# Nanobody edits at the interface with an IclR-type helix-turn-helix protein

Target, an HTH iclR-type domain-containing protein: MQKRIKIKLLRIFDILKSNGPMHVRGIARFTSIHPATVSSIVSRLGHFFETENVELMPEIKVKVIRLKDPNVNIEDVERYIEVKKQIRNV

Starting nanobody (VHH): QVQLVESGGGSVQAGGSLRLSCAASGKLLGFNAVGWFRQAPGKEREGVAALLIMDGGQYYADSVKGRFTVSLDNAKNTVYLQMNSLKPEDTALYYCAALTLDFTRRRTKVTTNYWGQGTQVTVSA

The site combined a helical face of the target (Arg25, Gly26, Arg29 and Phe30, with Pro21 and His23 nearby) and strands bearing Glu52, Val54, Leu56, Met57, Val62, Val64 and Arg66. In the starting design, the nanobody's CDR2 met the helical face, CDR3 lay along the strands, and framework Phe37 rested against target Met57. Residues are numbered sequentially along each chain, not by an antibody scheme.

Binding was never measured, and all structures and outcomes described here were computed. Each mutant was made from, and compared with, the running best.

## CDR3 and CDR2 around the rim of the site

L99I/F103M scored about level with the starting design. In CDR3, Ile99 kept the contact with target Met57 and added Leu56. Met103 stayed against target Pro21 and reached Gly20 and Arg66, but lacked the phenylalanine's contact with Val64 and its backbone hydrogen bond to Arg66. These nonpolar exchanges brought no net benefit, and the start remained the running best.

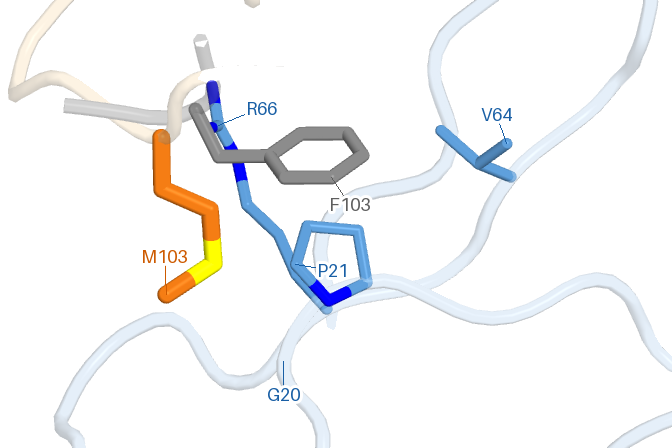
F103M is shown near target Gly20, Pro21, Val64 and Arg66, with the old side chain in gray, the new one in orange and target residues in blue. Throughout, dashed lines are the polar contacts of just the one model drawn; only those that persist from model to model count as bonds in the text.

G57V left predicted binding essentially unchanged. The CDR2 glycine had only grazed target Arg25, whereas valine lay against it. Binder Met54 meanwhile lost contact with target Phe30, which may have offset the addition.

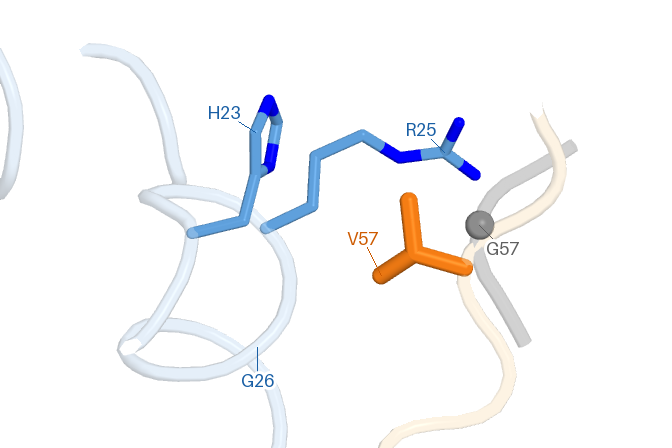
G57V is shown with target His23, Arg25 and Gly26.

M54E was likewise neutral in silico. Methionine at this CDR2 position had touched target Asn19 and Phe30, and glutamate kept only Phe30, while binder Leu52 and Asp55 gained contacts with target His23. The position evidently tolerated a charged side chain.

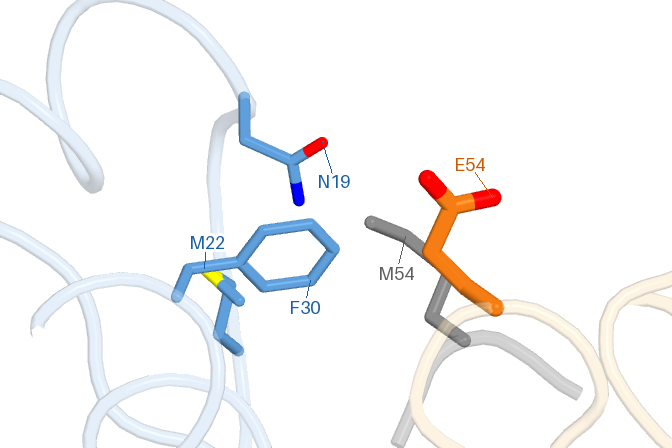
M54E is shown with target Asn19, Met22 and Phe30.

G57E was expected neither to help nor to hurt. Unlike glycine, the glutamate formed salt bridges with target Arg25 and Arg29, but binder Met54 lost target Phe30 and binder Leu99 lost target Met57. Exposed salt bridges often yield little because both partners are already well hydrated, which may have applied here.

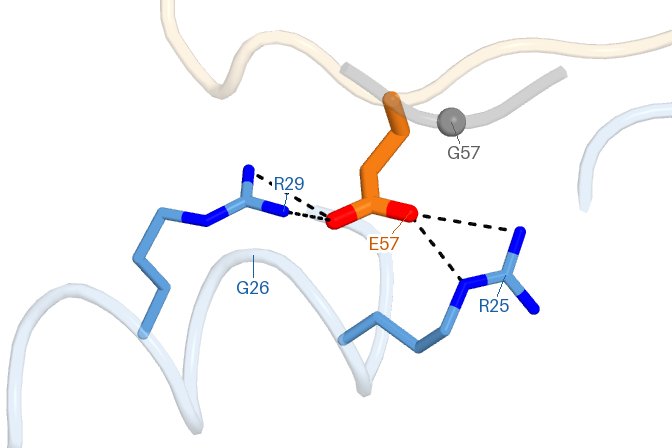
G57E is shown with target Arg25, Gly26 and Arg29.

L99I/F103L scored on a par with the running best. Ile99 again touched target Leu56 and Met57, while Leu103 retained only Pro21, giving up Val64 and the backbone bond to Arg66. With Ile99 present, the aromatic ring at 103 appeared dispensable.

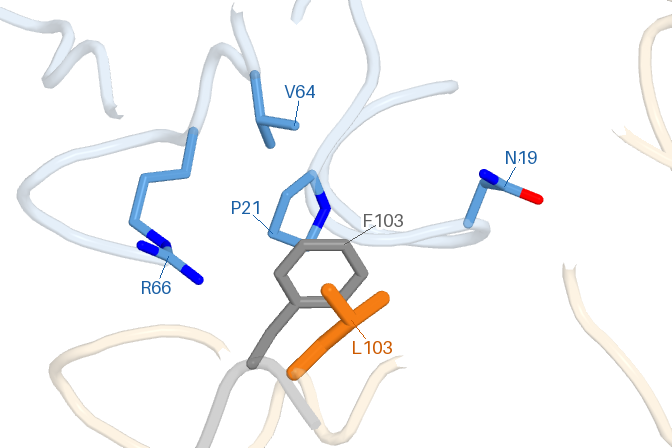
F103L is shown with target Asn19, Pro21, Val64 and Arg66.

R105N made no appreciable difference to the prediction. The CDR3 arginine had scarcely reached target Arg66, whereas Asn105 bonded to it through the backbone. Binder Arg106 gained a salt bridge with target Glu50, and binder Leu52 met target His23, but binder Phe103 lost its own bond to Arg66. The loop seemed to trade one attachment for another, and the starting design stayed in place.

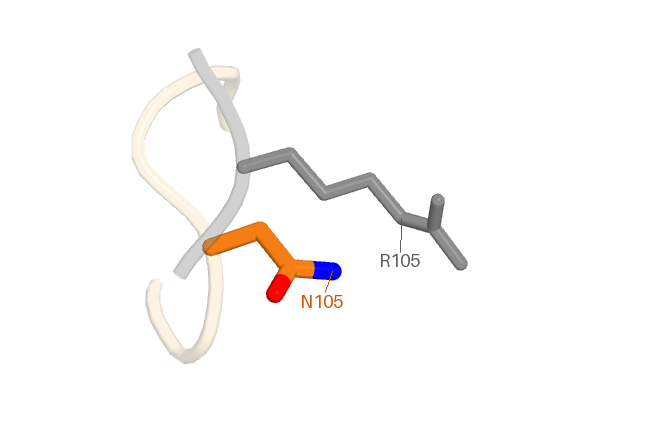
R105N is shown alone, with no target residue close enough to be drawn.

## The strand-facing surface and the CDR3 loop

F103H/T108M underperformed in silico. The model could not place this mutant reliably, so its contacts are unknown. In the running best, binder Thr108 hydrogen-bonded to target Glu52 and Arg66 and leaned on Val54. Methionine has no hydroxyl for such bonds, and histidine offered a more polar ring to target Pro21 and Val64. Either edit could have been responsible.

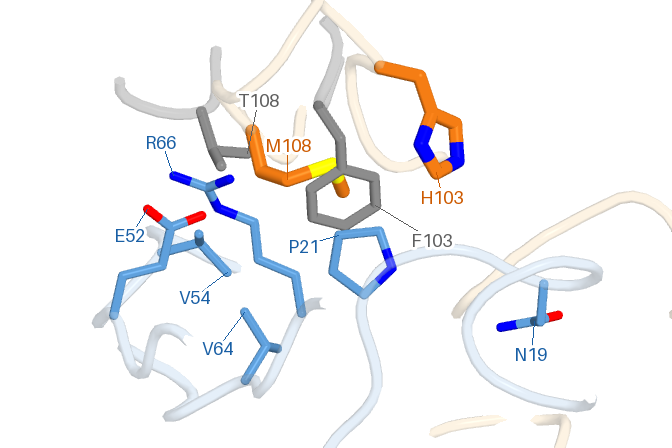
T108M and F103H are shown with target Asn19, Pro21, Glu52, Val54, Val64 and Arg66.

G56F/L101E was predicted to bind much more weakly, and no dependable binding geometry emerged. Binder Leu101 had covered target Leu56, a nonpolar surface poorly suited to a carboxylate. Binder Gly56, only just within reach of target Arg29, may have had no room for a ring. The two effects could not be separated.

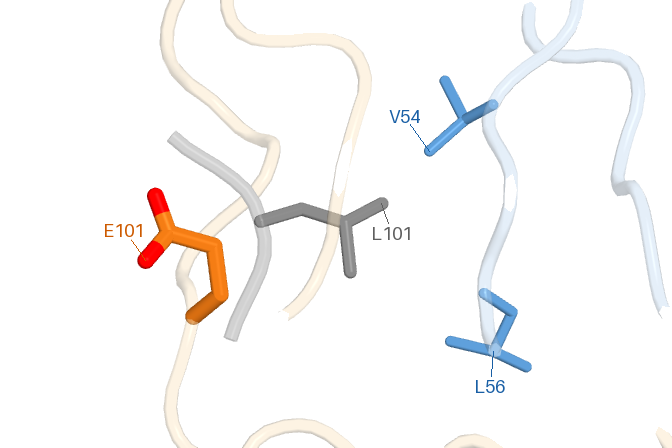
L101E is shown with target Val54 and Leu56.

G35F/T108S scored far below the running best, also with an uncertain placement. Gly35 in CDR1 had lain at the edge of contact with target Met57, where phenylalanine might crowd the interface. Serine at binder position 108 preserved the hydroxyl but removed the methyl group, possibly weakening the fit against target Val54.

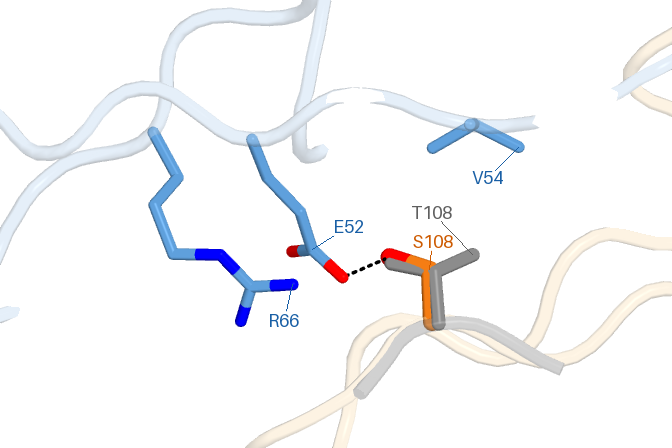
T108S is shown with target Glu52, Val54 and Arg66.

F103G was predicted to bind much more tightly and became the running best. Glycine gave up the ring's contacts with target Pro21 and Val64 but kept the backbone bond to Arg66. Binder Leu101 now reached target Pro21, binder Arg105 bonded to target Arg66 through its backbone, and binder Asn32 bonded to the backbone of target Asn19. Binder Tyr59 lost its hydrogen bond to target His23. Because the new contacts arose at other residues, glycine may have allowed the loops to settle differently.

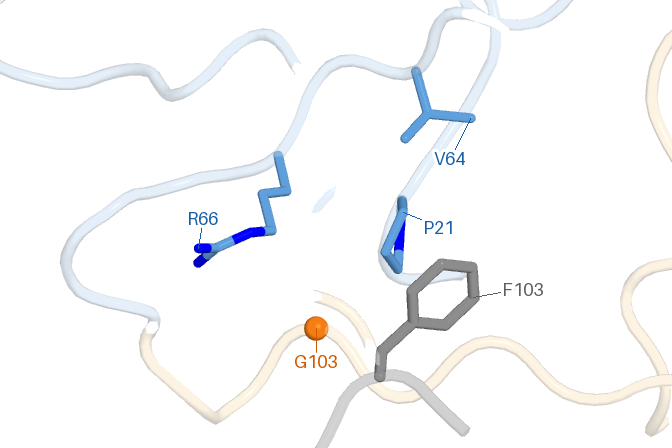
F103G is shown with target Pro21, Val64 and Arg66.

R106E scored about the same as the Gly103 design and was not retained. Both arginine and glutamate at this CDR3 position bonded to target Arg66 through the backbone, which plausibly explains why reversing the charge mattered so little.

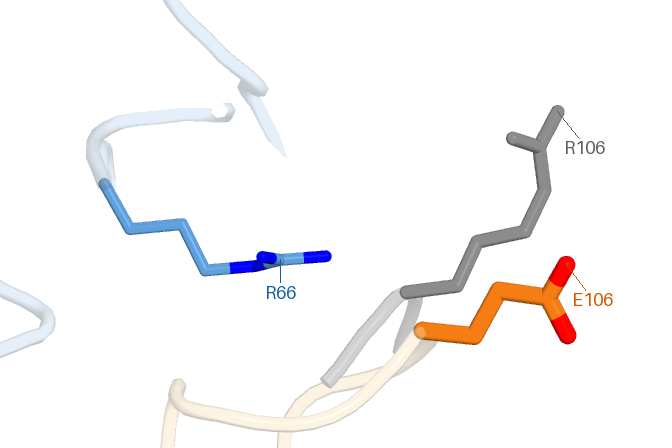
R106E is shown with target Arg66.

## The helical face and the adjoining strands

M54K/G57V outperformed the running best in silico, and both edits were carried forward. Lys54 kept methionine's contact with target Phe30, hydrogen-bonded to Asn19 and made a backbone bond to Arg29. Val57 lay against target His23 and Arg25, where glycine had offered almost nothing. Binder Asp55 also engaged target His23, and framework Gly47 formed a backbone-to-backbone bond with target Pro58. G57V alone had been neutral in the starting design, but the background had since changed, so the gain could not be assigned to either edit.

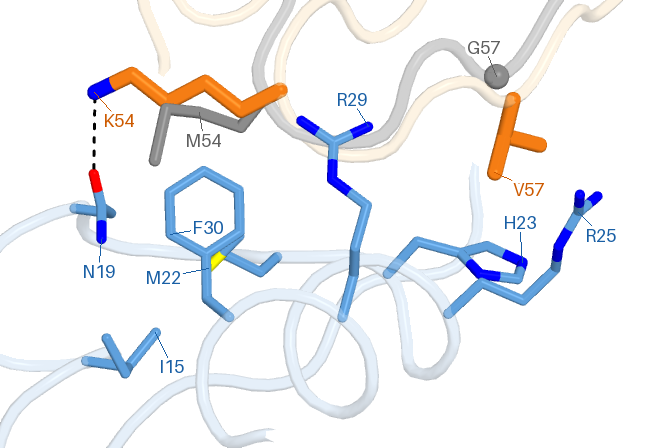
M54K and G57V are shown with target Ile15, Asn19, Met22, His23, Arg25, Arg29 and Phe30.

T108H was expected to be a far weaker binder. Histidine touched target Pro21, Glu52, Val54 and Arg66 and still hydrogen-bonded to Glu52, but lacked threonine's backbone bond to Glu52 and its bond to Arg66. Binder Gly103, Arg105 and Arg106 all lost their backbone bonds to target Arg66 as well. The larger ring probably displaced the loop, and new nonpolar contacts with target Leu56 and Val62 did not compensate.

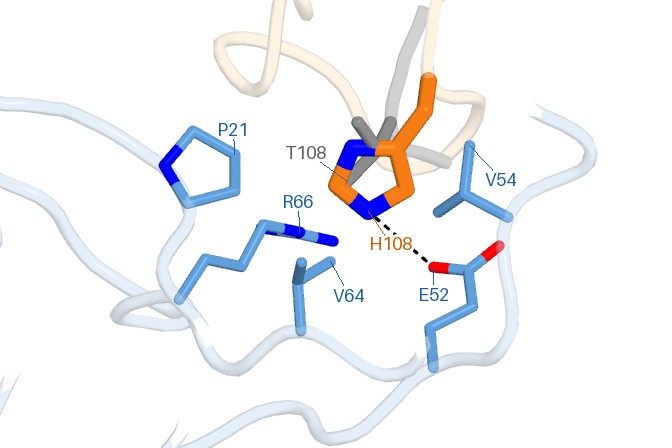
T108H is shown with target Pro21, Glu52, Val54, Val64 and Arg66.

A50G/V110K scored far below the running best and yielded no trustworthy arrangement of the chains. Ala50 in CDR2 had touched target Met57, and Val110 in CDR3 had touched target Leu56. Removing a methyl group and introducing a charge could each have compromised the covering of this hydrophobic patch.

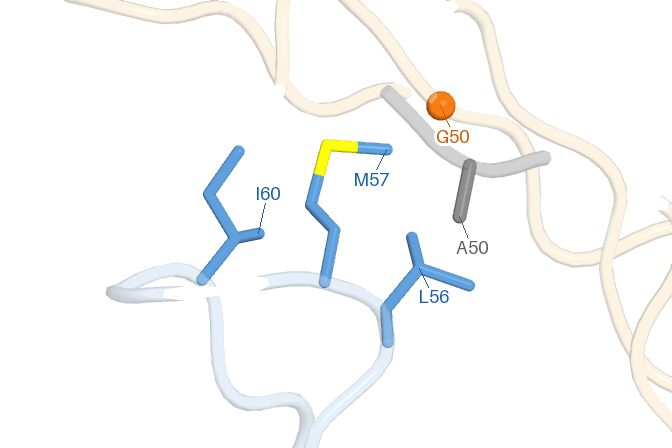
A50G is shown with target Leu56, Met57 and Ile60.

D55Y/Y59V was predicted to hurt binding severely. In CDR2, Tyr55 touched target Met22 and Gly26 but lost the aspartate's bond to the His23 backbone. Binder Tyr59 had spanned target Ile60, Lys61 and Val62 and bonded to the Lys63 backbone, whereas valine reached only Ile60. Contacts with target Asn19, Pro21 and Leu56 were lost elsewhere, suggesting that the pair loosened the wider interface.

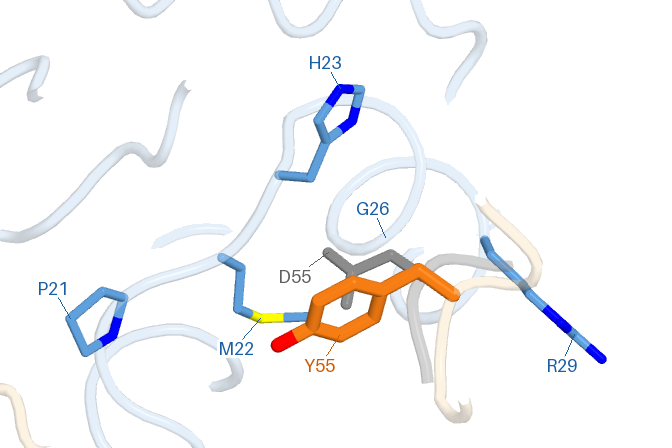
D55Y is shown with target Pro21, Met22, His23, Gly26 and Arg29.

A50M/V110L underperformed by a wide margin in silico. Met50 reached target Leu56 in addition to Met57, and Leu110 touched Leu56 as valine had. Despite some gains elsewhere, binder Ala33 lost target Leu56, binder Phe37 lost target Met57, and the bond from binder Gly47 to target Pro58 disappeared. The added bulk may have pushed the nanobody body away from the patch.

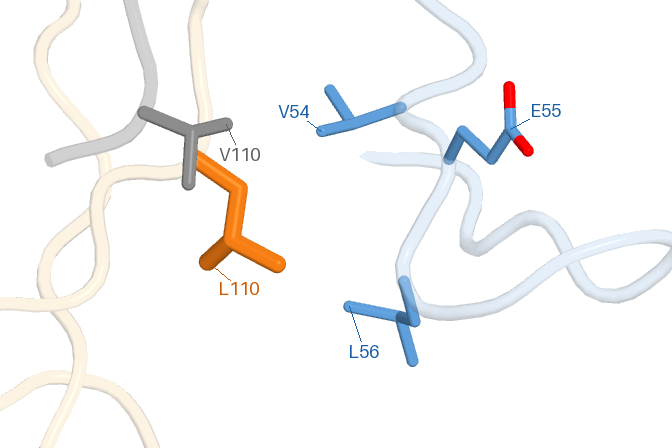
V110L is shown with target Val54, Glu55 and Leu56.

V110I scored level with the running best and was not kept. Isoleucine preserved the contact with target Leu56 and extended to Val54. Being nonpolar and β-branched like valine, it probably fitted without disturbing its neighbors.

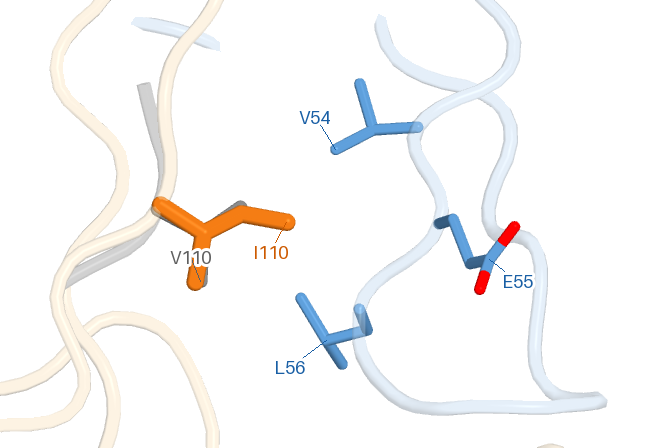
V110I is shown with target Val54, Glu55 and Leu56.

R107I/V110S was expected to bind much more weakly, and its position on the target was unresolved. Binder Arg107 had made only glancing contact with target Glu52 and Arg66. Serine at binder position 110 left less nonpolar surface for target Leu56, a plausible cause, although an effect of R107I could not be excluded.

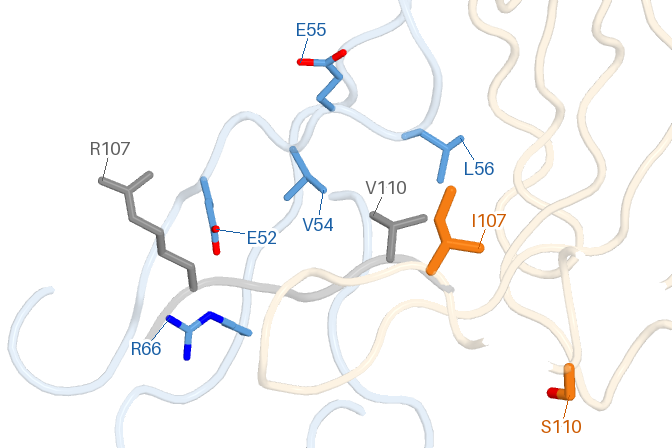
R107I and V110S are shown with target Glu52, Val54, Glu55, Leu56 and Arg66, with the mutant laid onto the earlier design's pose.

L52F/G103F scored above the running best and replaced it. Leu52 in CDR2 had only brushed target His23, Leu56 and Val62, whereas phenylalanine sat against His23 and Leu56, linking the two sides of the site. Phe103 recovered target Pro21 and Val64 and kept the backbone bond to Arg66. Binder Asp55 shifted its bond from the backbone of target His23 to the side chain and reached Phe30, while binder Val57 gained target Arg29. Binder Ala33 lost target Leu56, and binder Lys54 lost its bond to target Arg29. Since removing Phe103 had helped earlier, its effect may depend on context, or L52F may have outweighed a cost. Neither edit was tested alone in this background.

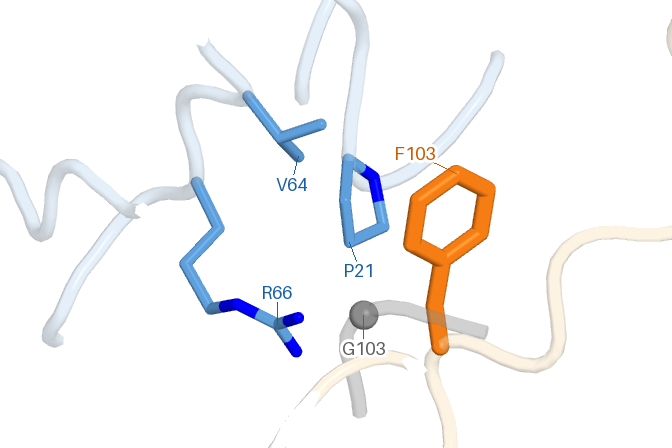
G103F is shown with target Pro21, Val64 and Arg66.

## The complete interface

The best design overall carried L52F/M54K/G57V, with position 103 back to phenylalanine. It scored far above the start, and its interface was modelled with confidence.

Final nanobody: QVQLVESGGGSVQAGGSLRLSCAASGKLLGFNAVGWFRQAPGKEREGVAALFIKDGVQYYADSVKGRFTVSLDNAKNTVYLQMNSLKPEDTALYYCAALTLDFTRRRTKVTTNYWGQGTQVTVSA

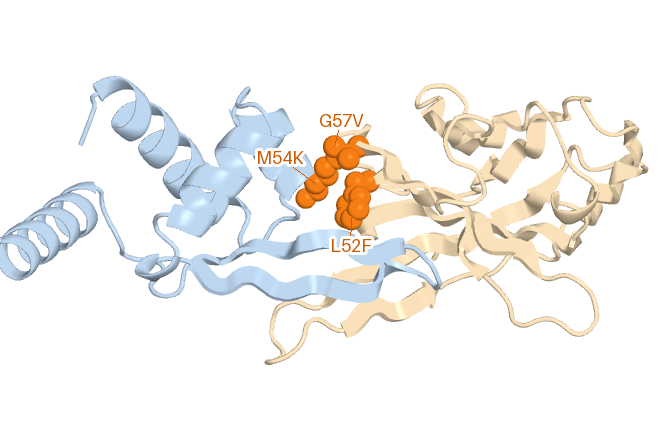
The final complex is shown with the target in pale blue, the binder in pale orange and side chains that differ from the start as orange spheres.

On the strands, the predictions favor nonpolar cover for target Leu56 and Met57, supplied by binder Phe37, Phe52, Leu99, Leu101 and Val110. Valine or isoleucine suited position 110. Mutants that put charge, polarity or considerable extra bulk here fared poorly, although each carried a second edit. They also favor a compact threonine at 108, bonding to target Glu52 and Arg66, and a CDR3 backbone free to engage Arg66. Histidine at 108 is the clearest edit to avoid.

Around target His23 and the helical face, the favored combination is an aromatic residue at binder position 52, a small nonpolar one at 57, and hydrogen-bonding Asp55 and Tyr59, which were costly to replace together. Positions 54, 105 and 106 tolerated changes of charge, and position 103 accommodated either glycine or phenylalanine. Added salt bridges or contacts alone did not ensure a better prediction, and edits that strip the hydrogen bonds to target Glu52 and Arg66 or uncover Leu56 and Met57 are best avoided.